Researcher: The binder covers a strand of its target, Fe2+ transport system protein A from Hydrogenophilus thermoluteolus, along with neighbouring strands and a helical patch.

The target sequence is: MIAVTQTHRSVEPSVEQTTQPLWQLAQGASAILAAIEGSDAERLRLLHLGFLPGRRVRMAHHRANHCVVQVGCSRYALAKAVADRIQVVILAGGNEERQ

The starting 90-residue minibinder is: DPEEDRLVLIKVGGVYYRLIPESQDGIISANYSPDLSKRRREAILRAIRRLAVRAAAQGRPELAELLEVLYEDIREEFEREAREEARRRQ

Modeller: Its third strand pairs with the target's strand, and its second helix lies across the sheet. All structures and binding outcomes here are computed, not measured.

Researcher: Binder loop residue Ser33 has no lasting target contact. Does p.Ser33Pro enhance binding?

Modeller: Yes, predicted binding improves greatly, making this the running best. Proline makes no lasting contact either, but may stiffen the loop following the pairing strand.

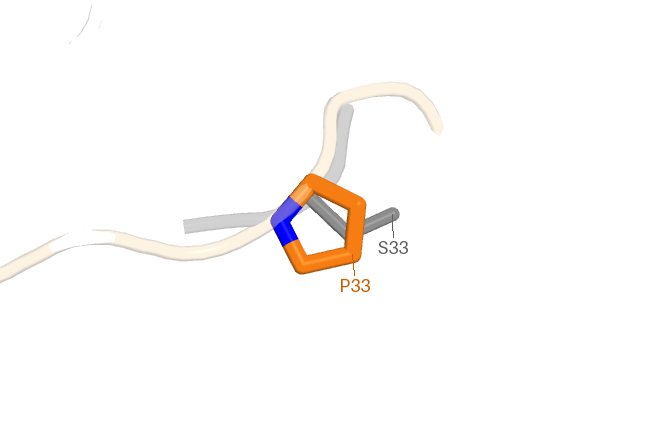
The site of p.Ser33Pro, with old side chain gray and new orange; target residues, blue in close-ups, are too distant to appear. The close-ups each come from a single predicted structure, whose polar contacts are dashed; a bond that most other predictions lack is treated as absent in the text.

Researcher: Binder Gly26 hydrogen-bonds to target Ala79, Glu65 touches target His66, Leu66 meets target His66, Ala77 and Leu78, and Glu76 bonds to target His61. True or false: p.Gly26Lys + p.Glu65His + p.Leu66Lys + p.Glu76Lys would favor binding.

Modeller: False; predicted binding is far worse, with no reliable docking arrangement. Lysine in leucine's hydrophobic seat may be costly, though no mutation is isolated.

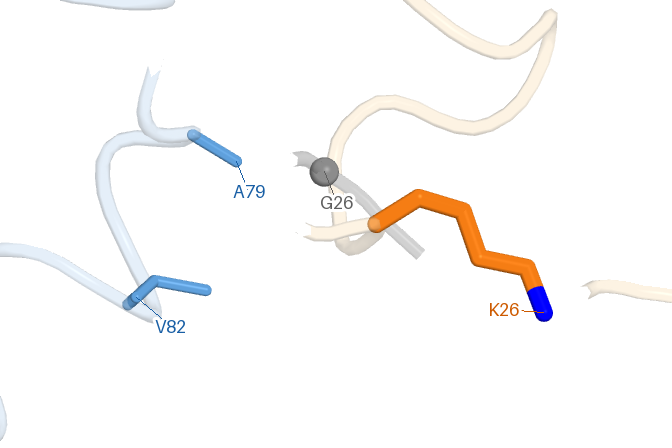
The p.Gly26Lys site with target Ala79 and Val82.

Researcher: Ser29, on the binder's pairing strand, rests against target Tyr76. Would p.Ser29Gln make the binder better?

Modeller: Probably, yes; it is predicted to bind better and becomes the running best. Glutamine keeps that contact and hydrogen-bonds to target Ser74 and Tyr76, presumably thanks to its longer reach.

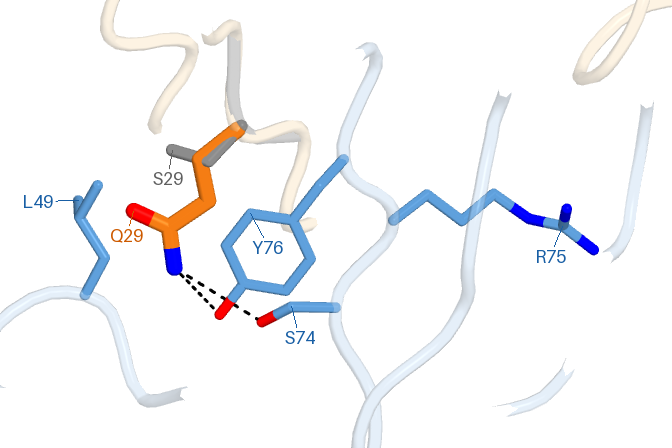
The p.Ser29Gln site with target Leu49, Ser74, Arg75 and Tyr76.

Researcher: Binder Glu22 and Glu72 form salt bridges with target Arg45 and Arg63 respectively, Ile28 pairs with target Ala77, and Glu65 bonds to target His66. Does p.Glu22Arg + p.Ile28Thr + p.Glu65Asn + p.Glu72Ala improve or worsen binding?

Modeller: Neither; the prediction is neutral, so the running best stands. Both bridges go, and Arg22 faces a like charge, but the hydrogen bonds survive. New contacts from binder Leu70 and Ile74 to target Arg75 may compensate.

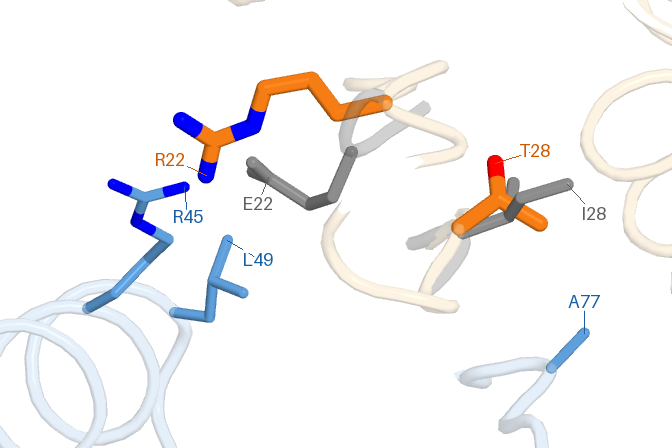
The p.Ile28Thr and p.Glu22Arg sites with target Arg45, Leu49 and Ala77.

Researcher: Val8, in the binder's first strand, lacks stable target contacts. Evaluate p.Val8Leu: better, worse or equivalent?

Modeller: Equivalent in the prediction, and not kept. Leucine also stays off the interface.

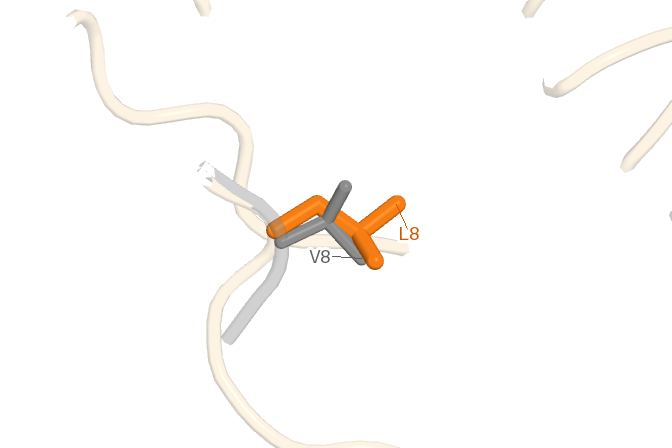
The p.Val8Leu site, with no target residue nearby.

Researcher: Binder Arg6 sits near target Arg45, Asn31 grazes target Cys73 and Ser74, Leu70 grazes target Val68, Arg75 and Ala77, and Glu72 meets target His61 and Arg63. Is p.Arg6Tyr + p.Asn31His + p.Leu70Asn + p.Glu72Asp an improvement?

Modeller: No, a predicted regression. Tyr6 lies against target Arg45 and Asp72 keeps the Arg63 bridge, but His31 loses contact and Asn70 only brushes target Ala77. Binder Val69 also leaves target Val68, so thinner packing may be responsible.

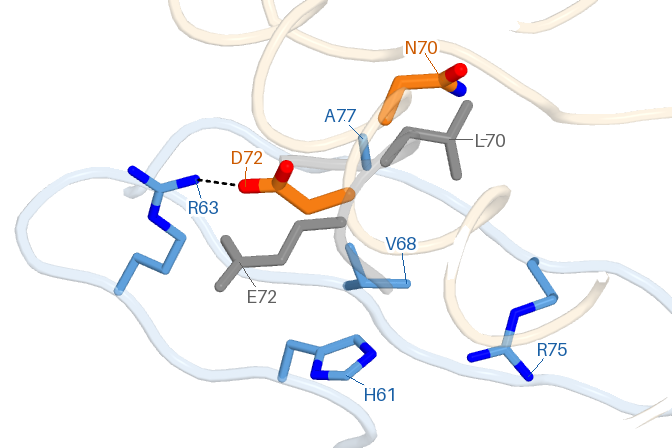
The p.Glu72Asp and p.Leu70Asn sites with target His61, Arg63, Val68, Arg75 and Ala77.

Researcher: Glu84, late in the binder's second helix, has no regular target partner. Does p.Glu84Arg enhance binding?

Modeller: No, computed binding is essentially unaltered. Arginine finds no partner either.

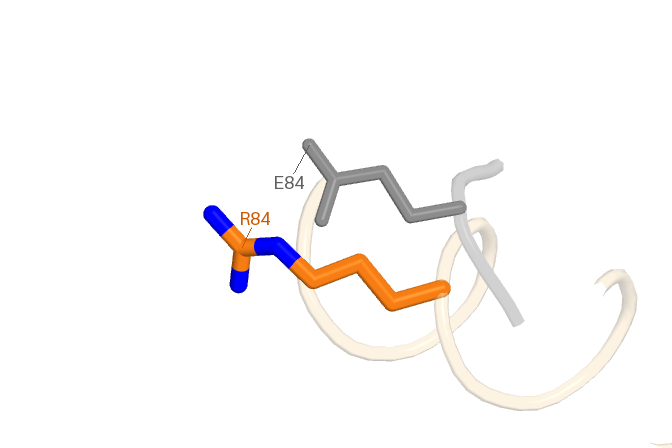
The p.Glu84Arg site, with no target residue nearby.

Researcher: Binder Asp73 and Glu77 form salt bridges with target Arg75, Glu76 touches target His61, and Leu70 skims the sheet. True or false: p.Leu70Ala + p.Asp73Ser + p.Glu76Asp + p.Glu77Asp would favor binding.

Modeller: False; the prediction is far worse, and the binder's placement becomes uncertain. Removing one charge and shortening the other side chains plausibly loosens the helix's hold around target Arg75.

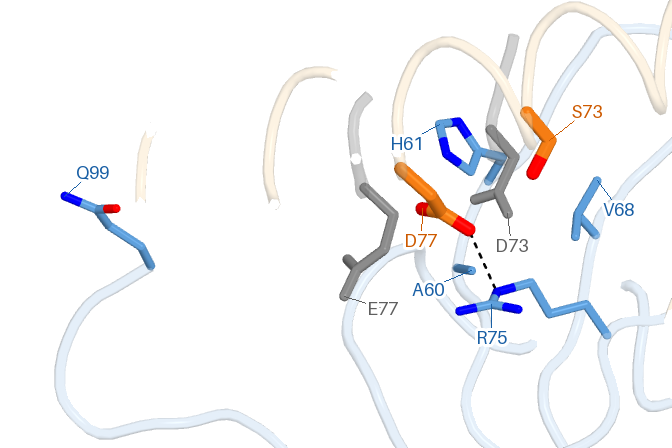
The p.Asp73Ser and p.Glu77Asp sites with target His61, Val68 and Arg75.

Researcher: Binder Ile27 nestles among target Leu46, Leu49, Leu78 and Val82, while Asp25, Glu65 and Glu72 engage target Arg45, His66 and Arg63 respectively. Would p.Asp25Lys + p.Ile27Ala + p.Glu65Asp + p.Glu72Arg make the binder better?

Modeller: Probably not; it looks worse in the prediction. Ala27 hardly reaches the hydrophobic patch, Asp65 only brushes target His66, and Lys25 and Arg72 face target arginines. Lost packing and repulsion could both contribute.

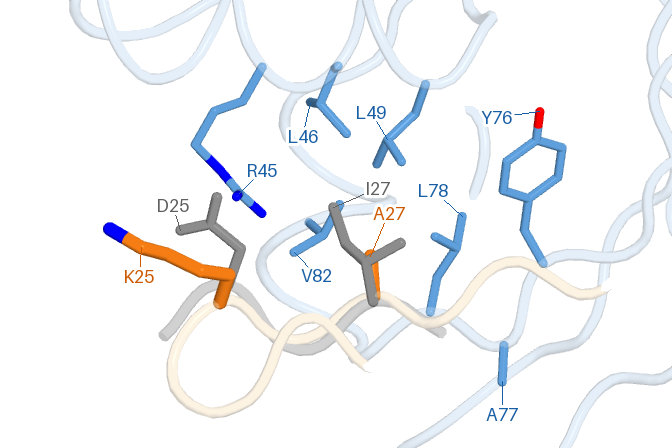
The p.Ile27Ala and p.Asp25Lys sites with target Arg45, Leu46, Leu49, Leu78 and Val82.

Researcher: Val53, in the binder's first helix, makes no persistent target contact. Does p.Val53Arg improve or worsen binding?

Modeller: Neither; the modelled effect is neutral, and the running best stands. Arginine also stays clear of the target.

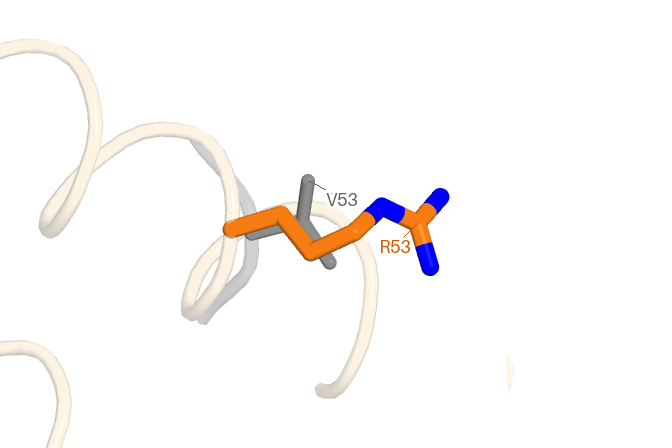
The p.Val53Arg site, with no target residue nearby.

Researcher: Binder Gln29 bonds to target Ser74 and Tyr76, Asn31 grazes target Cys73 and Ser74, Leu66 meets target His66, Ala77 and Leu78, and Glu77 bridges to target Arg75. Evaluate p.Gln29Glu + p.Asn31Ser + p.Leu66Ile + p.Glu77Trp: better, worse or equivalent?

Modeller: A far worse binder, as predicted. Ser31 bonds to target Ser74, but Glu29 loses both hydrogen bonds, Ile66 misses target Leu78, and Trp77 touches target Arg75 without a salt bridge. These losses probably add up.

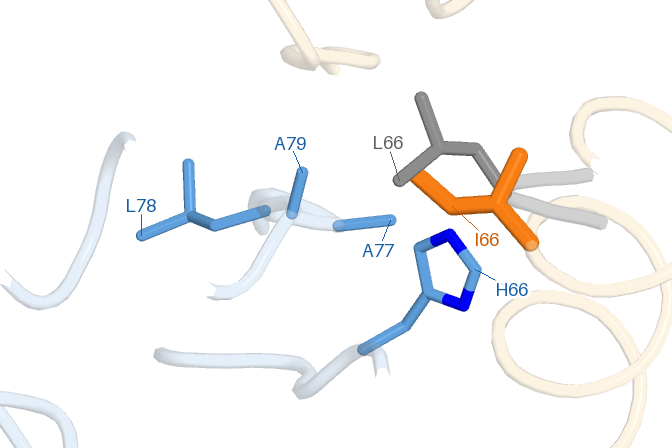
The p.Leu66Ile site with target His66, Ala77, Leu78 and Ala79.

Researcher: Binder Glu76 leans on target His61. Is p.Glu76Met an improvement?

Modeller: No; predicted binding is neither better nor worse. Methionine keeps the contact, suggesting that charge is dispensable here.

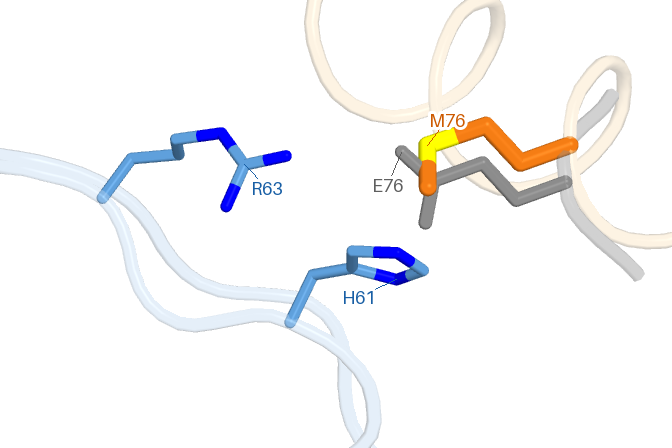
The p.Glu76Met site with target His61 and Arg63.

Researcher: Val69, on the binder's second helix, sits against target Arg63, His66 and Val68. Does p.Val69Ser enhance binding?

Modeller: No, it reduces predicted binding. Serine hydrogen-bonds to target His66, which apparently cannot replace valine's nonpolar packing.

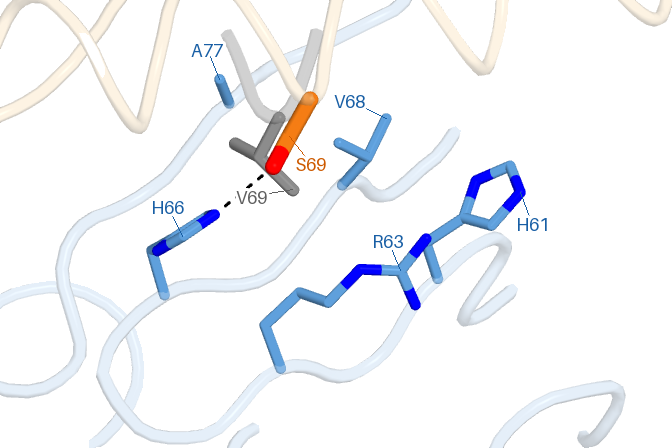
The p.Val69Ser site with target Arg63, His66 and Val68.

Researcher: Binder Ile28 pairs with target Ala77, Asn31 grazes target Cys73 and Ser74, and Val53 and Ala57 lack target partners. True or false: p.Ile28Val + p.Asn31Thr + p.Val53Arg + p.Ala57Arg would favor binding.

Modeller: True in the prediction, and all four enter the running best. Val28 adds packing against target Ala77, while Thr31 contacts target Cys73 and bonds to Ser74. Binder Tyr32 gains a backbone bond to target Cys73. Neither arginine makes contact, so longer strand pairing is a plausible cause, though unproven.

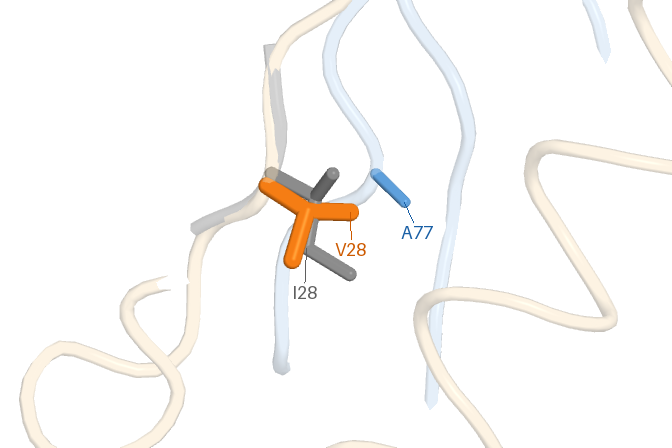
The p.Ile28Val site with target Ala77.

Researcher: Ala47, in the binder's first helix, has no lasting target contact. Would p.Ala47Val make the binder better?

Modeller: Probably not; predicted binding looks unchanged. Valine likewise stays off the interface.

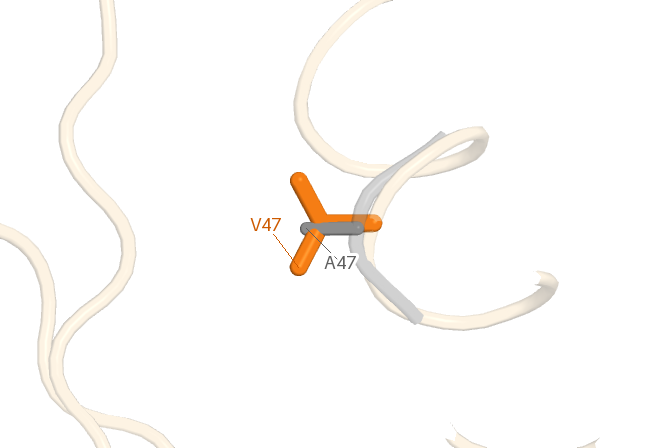
The p.Ala47Val site, with no target residue nearby.

Researcher: Binder loop residue Asp25 forms a salt bridge with target Arg45. Does p.Asp25His improve or worsen binding?

Modeller: Neither; it looks neutral in the model. Histidine touches and hydrogen-bonds to target Arg45, perhaps standing in for the bridge.

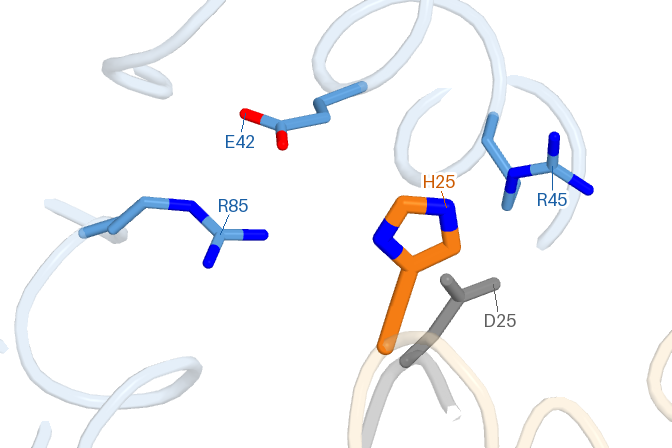
The p.Asp25His site with target Glu42, Arg45 and Arg85.

Researcher: Binder Asp25 and Glu77 bridge to target Arg45 and Arg75 respectively, Gly26 pairs with target Ala79, and Pro34 brushes target Cys73. Evaluate p.Asp25Glu + p.Gly26Pro + p.Pro34Asn + p.Glu77Asp: better, worse or equivalent?

Modeller: Equivalent by prediction, and not kept. Pro26, lacking a backbone NH, loses its bond, and Asn34 makes no contact. Asp77 keeps its bridge, while Glu25 trades its own for a backbone hydrogen bond with target Arg45 and contact with Val82, possibly offsetting the losses.

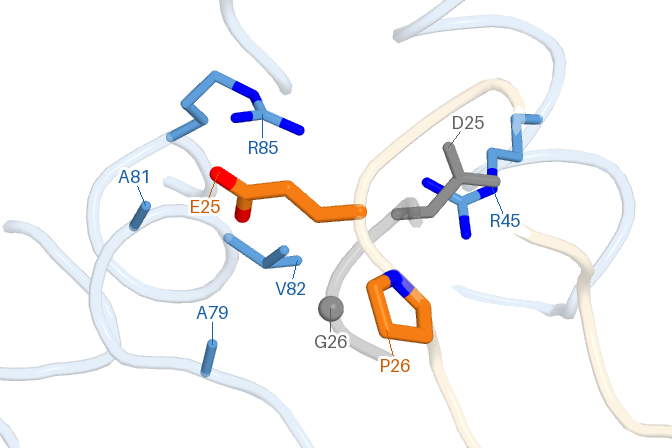
The p.Asp25Glu and p.Gly26Pro sites with target Arg45, Ala79 and Val82.

Researcher: Which design is best overall?

Modeller: The one carrying p.Ile28Val + p.Ser29Gln + p.Asn31Thr + p.Ser33Pro + p.Val53Arg + p.Ala57Arg, predicted to bind far better than the start, with a confidently modelled interface.

Its sequence is: DPEEDRLVLIKVGGVYYRLIPESQDGIVQATYPPDLSKRRREAILRAIRRLARRAARQGRPELAELLEVLYEDIREEFEREAREEARRRQ

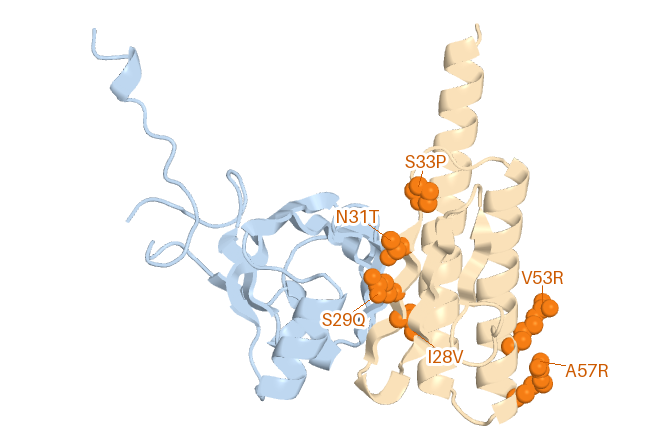
The final complex, target pale blue and binder pale orange, with side chains that differ from the start as orange spheres.

Researcher: What does this target want from a binder?

Modeller: The predictions favor a binder strand pairing with target Cys73, Arg75, Ala77 and Ala79, followed by proline at binder position 33. That strand carries hydrophobic Ile27 for target Leu49 and Leu78, and Gln29 for hydrogen bonds to target Ser74 and Tyr76. Val28 and Thr31 are supported only as part of a group.

On the binder's helix, they favor nonpolar Val69 and probably Leu66 against the sheet, with acids at 73 and 77 facing target Arg75. Binder positions 25 and 76 tolerate some uncharged replacements. Avoid a small polar residue at 69 and, on the weaker evidence of combined mutations, shrinking Ile27, placing lysine at 66 or removing the acids beside target Arg75.